Designing a nanobody against an Actinomycetota YciI family protein

The surface covered by this nanobody consisted of a helix, the loop that follows it and the exposed edge of a neighbouring strand. It belonged to a YciI family protein from Actinomycetota, and the sequence used may represent a single domain. All structures were computed, and every statement about binding rests on prediction rather than measurement.

Target sequence: MQYVMFMIPSVYGSADADEMPSPEMVDAMMTYNQELADAGVLESLNGLHPPTAGVQVRFGADGSSVSEMESAGAVGGYWILNVSSHEAAVEWARRCPALPGDVLELRQIQQMDDFPEDVQDVVAGYDL

Starting nanobody sequence: QVQLQESGGGLVQAGGSLRLSCAASGSTENIYSMGWYRQAPGKQRELVAHSYSDGSLKYADSVKGRFTISRDNAKNTVYLQMNSLKPEDTAVYYCNALDRKSPFHQKAYWGQGTQVTVSS

Predicted complex (target, then binder):
Amino acid sequence: MQYVMFMIPSVYGSADADEMPSPEMVDAMMTYNQELADAGVLESLNGLHPPTAGVQVRFGADGSSVSEMESAGAVGGYWILNVSSHEAAVEWARRCPALPGDVLELRQIQQMDDFPEDVQDVVAGYDL
Amino acid sequence: QVQLQESGGGLVQAGGSLRLSCAASGSTENIYSMGWYRQAPGKQRELVAHSYSDGSLKYADSVKGRFTISRDNAKNTVYLQMNSLKPEDTAVYYCNALDRKSPFHQKAYWGQGTQVTVSS
Repeated sequence: MQYVMFMIPSVYGSADADEMPSPEMVDAMMTYNQELADAGVLESLNGLHPPTAGVQVRFGADGSSVSEMESAGAVGGYWILNVSSHEAAVEWARRCPALPGDVLELRQIQQMDDFPEDVQDVVAGYDL
Repeated sequence: QVQLQESGGGLVQAGGSLRLSCAASGSTENIYSMGWYRQAPGKQRELVAHSYSDGSLKYADSVKGRFTISRDNAKNTVYLQMNSLKPEDTAVYYCNALDRKSPFHQKAYWGQGTQVTVSS
């Protein structure tokens, strides 16, 4: 089973949304990431630039528009996890050295067998 | 951007030996670990052994003393010498490489797997 785990830092709700992590926070997170890798759970991870450097493209009936995004609630980075169960994913999330007010959001990644057969038949026509 | 190619699997009698190899190609400059995992039917994939760039090694308890991991850094190749094989060692063995381009940019690469079957 694969999960995406989004880091939603509480700092994005404050005036310090552009603040870089401390060396101590980096060290704690690197230790956690090594534990994920050693367990064979880590597929990938990526940190993102602050949301103040981000944009949103919104789609309406008459086309699209571009706007700045709100920093509060924005994703700061993510992991892709390979785990045996939902409970295993939650256990790994609880071990993250996150700060008070941070949120980790876990979402299961869809696989082909999660779709109806008629949808699977459409995809098979593309030799993917 | 890293490709892993395993070889050396097969059928062997209990008590026998096999040697697996895995060569990494592509953008290999940031690989800090290469190793092996295995998965038997109906079971979770488990660590077998890892070789880290600092020279440290890690083994699963079930294989200590029987399996030896070694690495040829010049060839970006990792080897697993499997001795005193048991039927419970029967699994698909996957090569793994761990890449770290920055503190917050890491990726695991997996080979396609090679079958090891130990008959009694």

Residues are numbered sequentially along each chain, not by an antibody scheme. In the starting model, the binder's CDR3 loop lay along the target's strand, with Phe104, Gln106 and Ala108 forming backbone hydrogen bonds to target Gly47, Leu45 and Glu43, respectively. Tyr32 of CDR1 and Tyr52 and Lys58 of CDR2 faced the helix, while framework residues Tyr37 and Gln44 reached the helix end and target Ser84. Each step introduced mutations into the baseline, meaning the best design so far, and was judged against it.

Step 1. L98Y with H105Q was predicted to be favorable for binding the target. In CDR3, Leu98 had rested against target Ala37. Tyrosine kept that contact, extended to target Leu42 and hydrogen-bonded to its backbone, a plausible benefit of a longer side chain with a polar tip. Position 105 only grazed target Leu45 and Asn46 as either histidine or glutamine. Elsewhere, binder Tyr32 lost its hydrogen bond to target Gln34, and binder Lys107 its salt bridge to Glu43. The contacts pointed to position 98, but the mutations were not tested separately. Both entered the baseline.

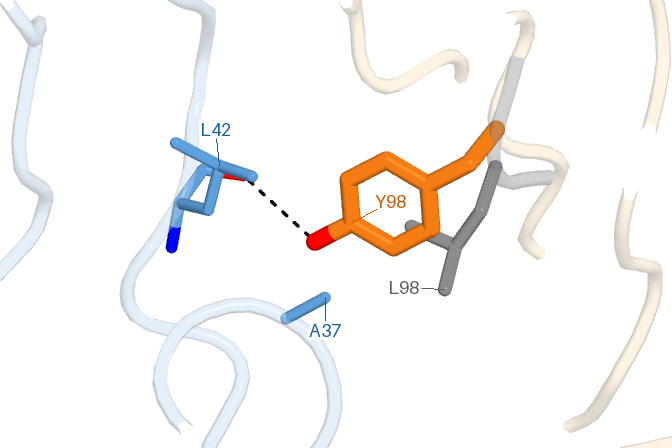
L98Y is shown with target Ala37 and Leu42, with the old side chain in gray, the new one in orange and the target's residues in blue. Each close-up shows one of several predicted models, with close polar atoms joined by dashes; some don't hold up in repeat predictions, and the text doesn't count them.

Step 2. The sequence containing Q106W was predicted to bind the target more loosely. Gln106 in CDR3 had lain against target Leu45 and paired with its backbone. Tryptophan preserved both interactions and spread across target Met30, Asn33, Gln34, Ala37 and Leu42. The polar contacts lost in step 1 returned, although binder Phe104 left target Met29. The bulky ring may have disturbed the loop's seating, but the contacts gave no clear reason for the decline. Gln106 was retained.

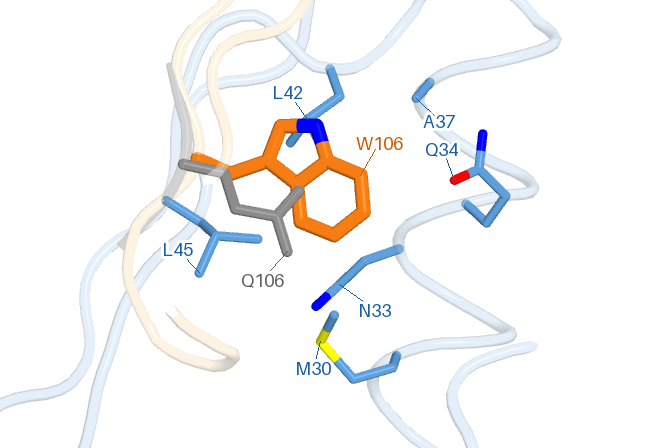
Q106W is shown with target Met30, Asn33, Gln34, Ala37, Leu42 and Leu45.

Step 3. The expected effect of K58R with A108R on affinity was strongly detrimental. Arg58 in CDR2 still touched target Asp38 but lacked the salt bridge that lysine had made. In CDR3, Arg108 kept alanine's backbone pairing with target Glu43, replaced its close packing with a salt bridge and hydrogen-bonded to the backbone of Gly40. Binder Tyr37 meanwhile lost its bond to the backbone of target Ala37. The new polar contacts apparently did not compensate, though either mutation could have been responsible. Neither was kept.

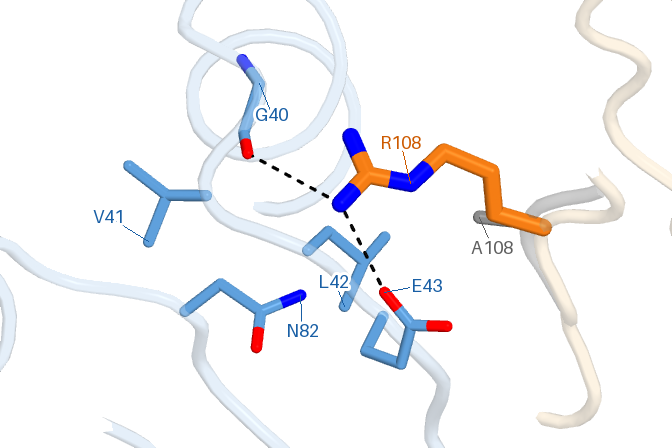
A108R is shown with target Gly40, Val41, Leu42, Glu43 and Asn82.

Step 4. P103V was computed to be unfavorable for binding. Pro103 in CDR3 had brushed target Val26, Met30, Asn33 and Leu45, whereas valine brushed only Val26 and Met30. Binder Gln105 gained a hydrogen bond to target Asn46. Since proline restricts backbone rotation, its value may have lain in shaping the loop more than in touching the target. It stayed in the baseline.

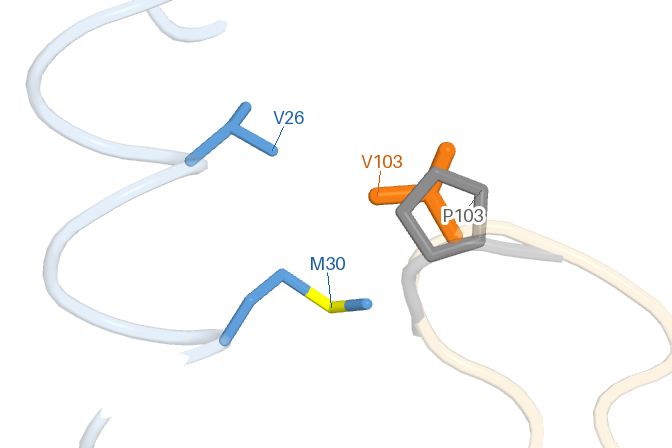
P103V is shown with target Val26 and Met30.

Step 5. The sequence containing F104V was predicted to bind much more loosely. Phe104 in CDR3 had nestled against target Pro21, Val26 and Met29 while its backbone bonded to Gly47. With valine, the model found no reliable placement for the nanobody, so new contacts could not be assigned. A short, branched side chain probably could not fill the hydrophobic space occupied by the ring. Phenylalanine was retained.

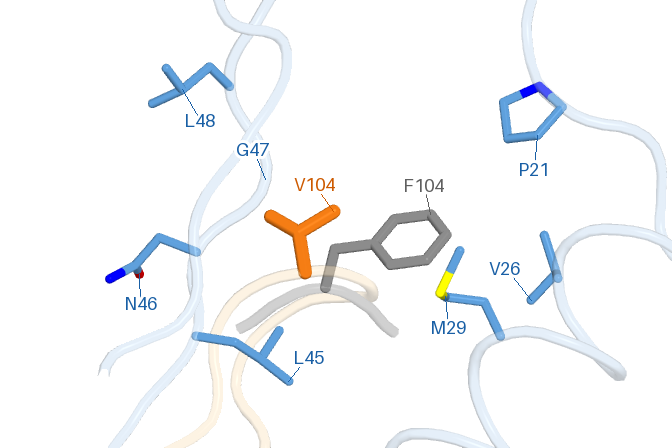
F104V is laid onto the earlier design's pose, near target Pro21, Val26, Met29 and Gly47.

Step 6. For Q106M with K107R, essentially no effect on affinity was expected. Met106 maintained glutamine's contacts with target Leu45 and added Leu42, as suited a flexible, nonpolar side chain. Next to it in CDR3, Arg107 only skimmed target Glu43 and Ser44, whereas lysine had pressed against Ser44. Binder Tyr32 and Gln105 gained hydrogen bonds to target Gln34 and Asn46, respectively. These changes may have offset one another or simply mattered little, and the baseline stood.

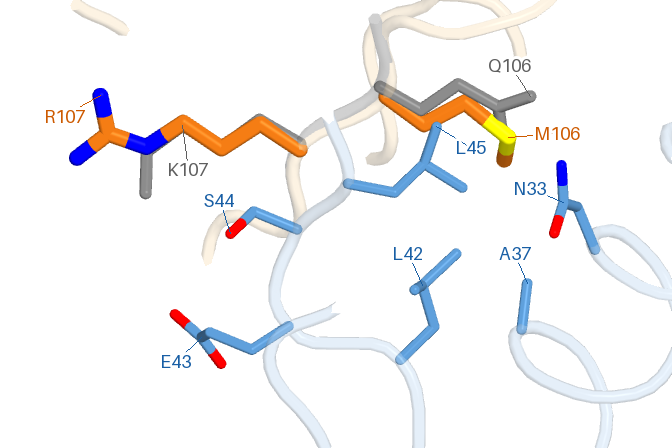
Q106M and K107R are shown with target Leu42, Glu43, Ser44 and Leu45.

Step 7. K58T with F104L was predicted to be highly unfavorable. The pair removed both the lysine that bridged to target Asp38 and the ring that sat against target Pro21, Val26 and Met29, and no dependable binding arrangement emerged. Threonine is short and uncharged, while leucine lacks a broad aromatic face. The result agreed with step 5 in suggesting a need for a ring at position 104, although K58T could have contributed. Both mutations were discarded.

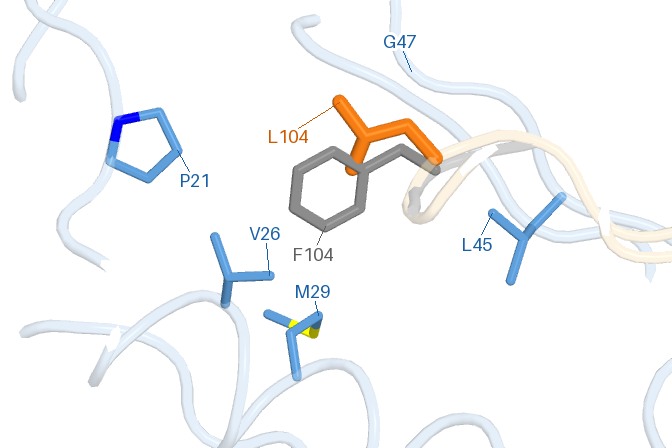
F104L is shown with target Pro21, Val26, Met29, Leu45 and Gly47.

Step 8. The sequence containing P103L and A108I was modelled as binding far more loosely. Leu103 made fuller contact with target Val26 and Met30 than proline had. Ile108 kept the backbone bond to target Glu43 but shifted its packing to Leu42. At the same time, binder Tyr98 lost its hydrogen bond to target Leu42, and binder Phe104 left target Val26. Each enlarged side chain had thus met a residue that a neighbour was already using, which suggested crowding. Neither was adopted.

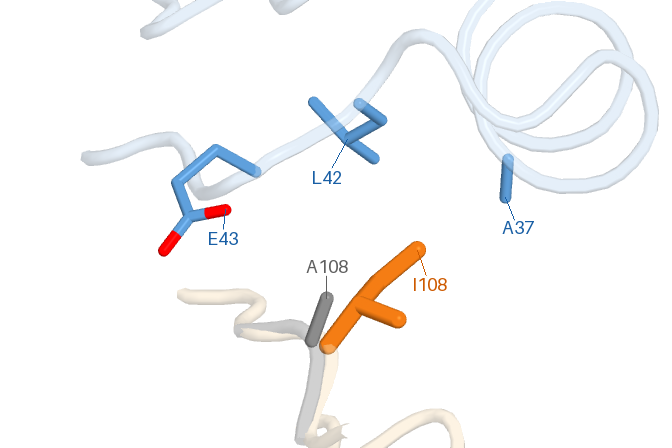
A108I is shown with target Ala37, Leu42 and Glu43.

Step 9. The predicted effect of A108K on affinity was severely detrimental. Ala108 had fitted against target Glu43 and paired with its backbone, but the lysine variant could not be placed with confidence. A positive charge beside a glutamate might have seemed attractive. However, this single mutation, together with the pairs containing arginine and isoleucine, suggested that the site had room for only a small side chain. Alanine remained.

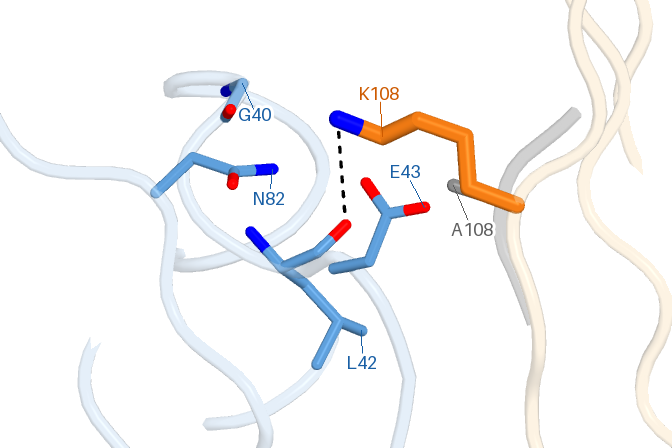
A108K is shown with target Gly40, Leu42, Glu43 and Asn82.

Step 10. H50R was computed to be favorable for binding. His50 in CDR2 had made no persistent contact with the target. Arginine, longer and reliably positive, reached target Asp38 and formed a salt bridge, while binder Gln106 gained contact with target Leu42. The gain probably came from engaging the exposed aspartate from a previously idle position, without sacrificing an existing interaction. H50R joined the baseline.

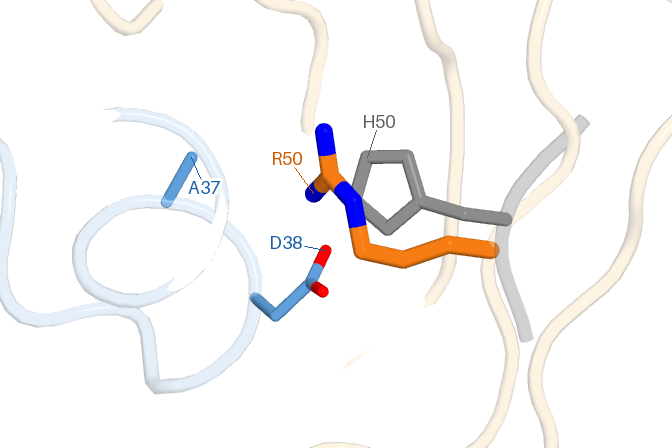
H50R is shown with target Ala37 and Asp38.

Step 11. The sequence containing Y98T was predicted to bind more loosely. Tyr98 had covered target Ala37 and Leu42 and bonded to the latter's backbone, whereas threonine made no lasting contact. Binder Phe104 also lost touch with target Met29. Threonine offered a hydroxyl group too, but was presumably too short to reach this hydrophobic patch. The mutation was dropped.

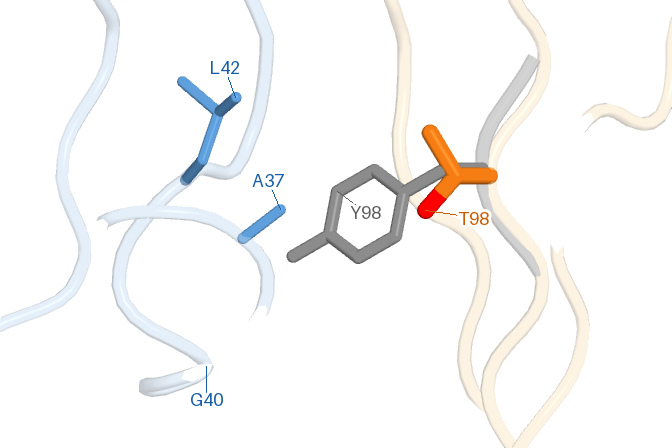
Y98T is shown with target Ala37, Gly40 and Leu42.

Step 12. The expected effect of Y98M with Q106E on affinity was beneficial. Met98 covered target Ala37 and Leu42 without tyrosine's hydrogen bond, suggesting that nonpolar reach mattered more than the bond. Glu106, similar in shape to glutamine, kept the contacts with target Leu42 and Leu45, including the backbone pairing, and formed no salt bridge. Binder Pro103 settled against target Met30, while binder Lys58 lost its packing against Asp38. The contacts did not clearly explain the gain, and neither mutation could be credited alone. Both entered the baseline.

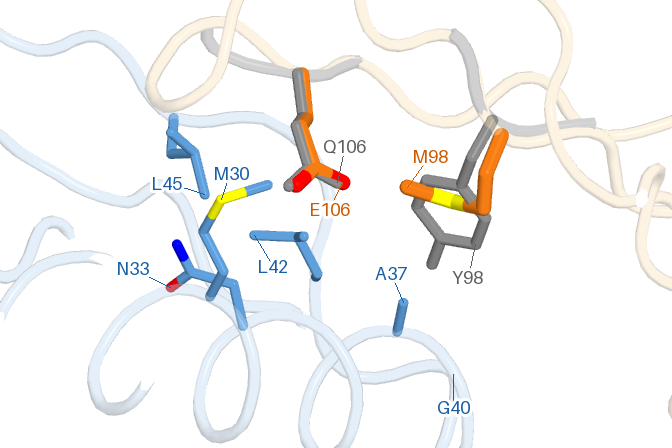
Q106E and Y98M are shown with target Asn33, Ala37, Leu42 and Leu45.

Step 13. E106W was predicted to be strongly unfavorable. Tryptophan kept glutamate's interactions with target Leu42 and Leu45 and added Met30, Asn33 and Gln34 on the helix. As in step 2, a larger contact surface did not yield a better design. Strain from the ring or the loss of negative charge might have contributed, but no lost contact accounted for the result. Glu106 stayed.

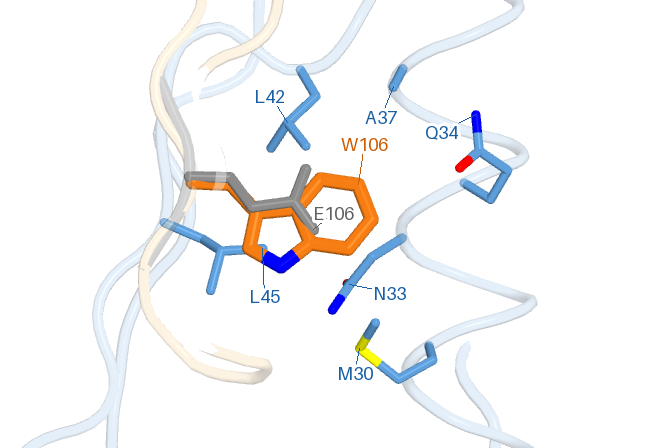
E106W is shown with target Met30, Asn33, Gln34, Leu42 and Leu45.

Step 14. The sequence containing D54S and E106W was predicted to bind with about unchanged tightness. Trp106 touched the same target residues as in step 13, and position 54 in CDR2 had no stable contact as aspartate or serine. Binder Tyr32 engaged target Gln34 and binder Lys107 bridged to Glu43, while binder Pro103 left target Met30. D54S therefore appeared to offset the cost of tryptophan, by an indirect route that remained unclear. With no net gain, the baseline was kept.

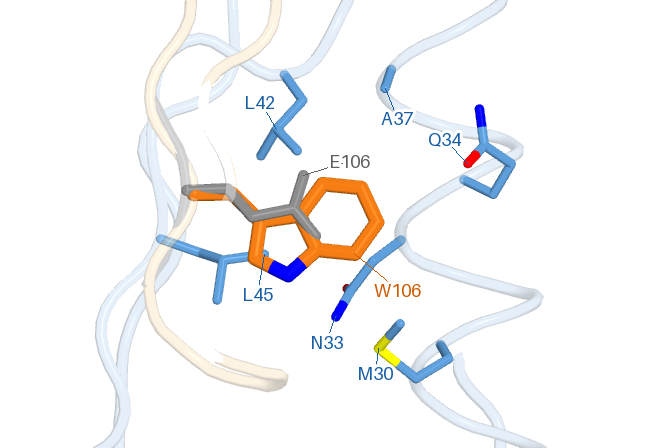
E106W is shown with target Met30, Asn33, Gln34, Leu42 and Leu45.

Step 15. Little or no effect on affinity was expected from S56E with F104W. Trp104 preserved phenylalanine's contacts with target Val26 and Met29 and its backbone bond to Gly47, and it also lay against Met30 and Gly47. In CDR2, Glu56 just reached target Gln34, where serine had made no consistent contact. Set beside the valine and leucine variants, this result supported a preference for an aromatic side chain at position 104, with no evident reward for a larger one. The pair was not carried forward.

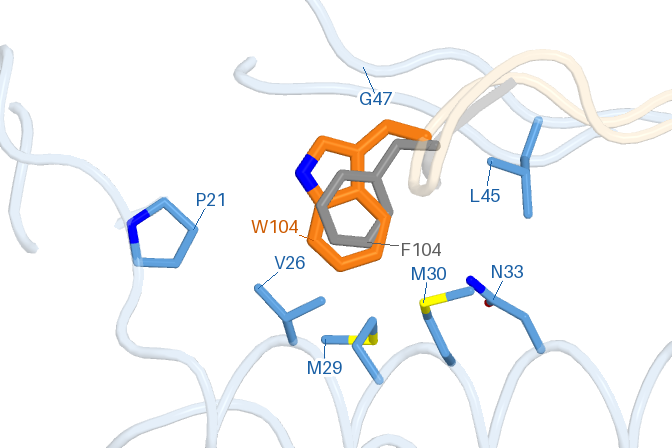
F104W is shown with target Pro21, Val26, Met29, Met30 and Gly47.

Step 16. Y52V with E106G was computed to be very unfavorable for binding. Tyr52 in CDR2 had rested on target Gln34 and hydrogen-bonded to Gln34 and Asp38, and valine did neither. Gly106 kept the backbone bond to target Leu45 but had no side chain to cover Leu42 and Leu45. Binder Tyr37 also withdrew from target Asp38, and binder Met98 from Ala37. Shortening both residues probably loosened the hold on helix and strand together, though their shares could not be separated. Both were rejected.

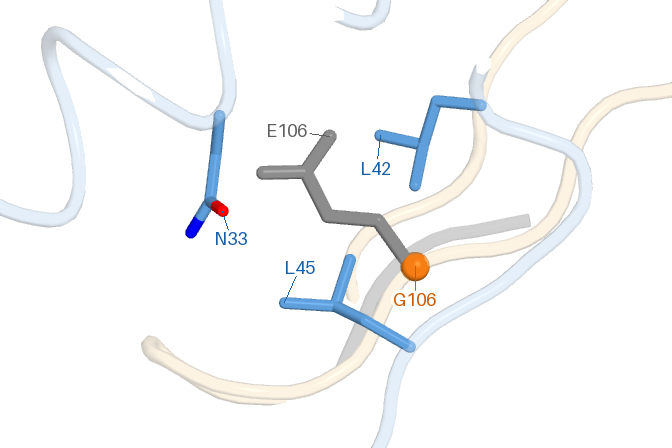
E106G is shown with target Asn33, Leu42 and Leu45.

Step 17. The sequence containing Y32S was predicted to bind more loosely. Tyr32 in CDR1 had only lightly touched target Gln34 and Ala37, and serine lost even that. Binder Lys58 and Lys107 regained contacts with target Asp38 and Glu43, respectively, but binder Pro103 left Met30 and binder Glu106 left Leu42. The ring may have supported CDR3 more than its slight direct contact implied. Tyrosine was retained.

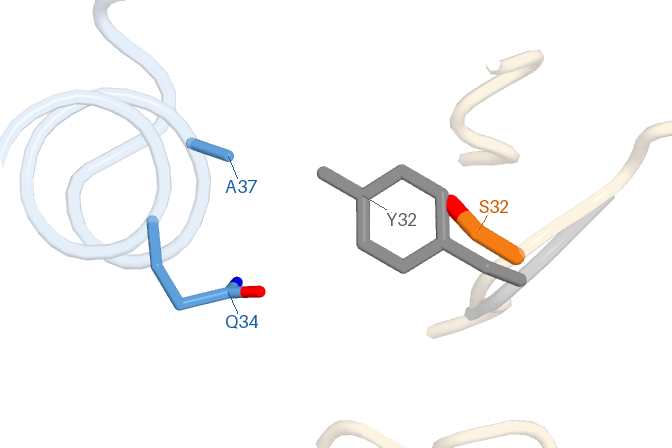
Y32S is shown with target Gln34 and Ala37.

Step 18. The predicted effect of Y52D with M98D on affinity was detrimental. Asp52 lost tyrosine's interactions with target Gln34 and Asp38, and Asp98 only grazed Ala37, where methionine had covered Ala37 and Leu42. Binder Arg50 and Arg100 gained hydrogen bonds to the target's Ala37 backbone and Gln34, respectively, and binder Lys58 again lay against Asp38. Short, negative side chains were probably poor matches for both an acidic neighbour and a hydrophobic patch. Neither mutation was kept.

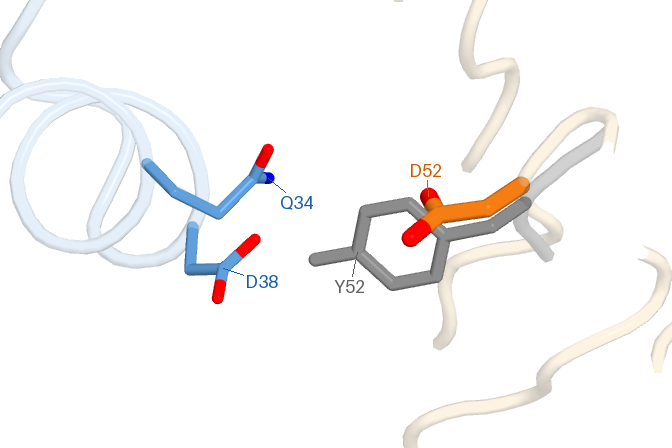
Y52D is shown with target Gln34 and Asp38.

The best design was the baseline established in step 12, which differed from the starting nanobody by H50R, L98M, H105Q and Q106E. It was predicted to bind far better than the start, with a confidently modelled interface.

Final nanobody sequence: QVQLQESGGGLVQAGGSLRLSCAASGSTENIYSMGWYRQAPGKQRELVARSYSDGSLKYADSVKGRFTISRDNAKNTVYLQMNSLKPEDTAVYYCNAMDRKSPFQEKAYWGQGTQVTVSS

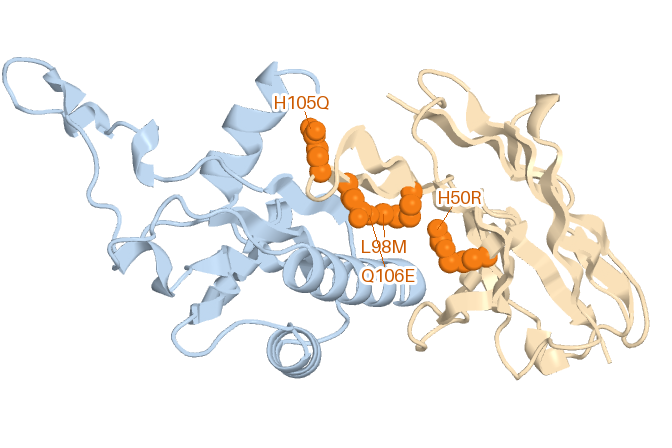
The whole final complex is shown with the target in pale blue, the binder in pale orange and the side chains that differ from the start as orange spheres.

Taken together, the predictions favored a CDR3 that paired its backbone with target Glu43, Leu45 and Gly47 and carried side chains sized to each site. Position 104 called for an aromatic ring against target Val26 and Met29, preceded by proline at 103. Position 98 suited a long, largely nonpolar residue over target Ala37 and Leu42. Position 106 accommodated medium-length glutamate, glutamine or methionine beside target Leu42 and Leu45, and position 108 did best as alanine. On the helix, the models favored binder Arg50 and Lys58 at target Asp38, Tyr52 spanning Gln34 and Asp38, and Tyr32 nearby. Framework Tyr37, Gln44 and Trp110 completed the interface but were never varied.

The predictions argued against small aliphatic residues at 104, bulk at 108, short polar residues at 98 and removal of the tyrosines at 32 and 52, although some of this evidence came from paired mutations. Tryptophan at 106 was at best neutral despite its many contacts, so a snug fit and well-placed charge were better guides to predicted binding than added surface.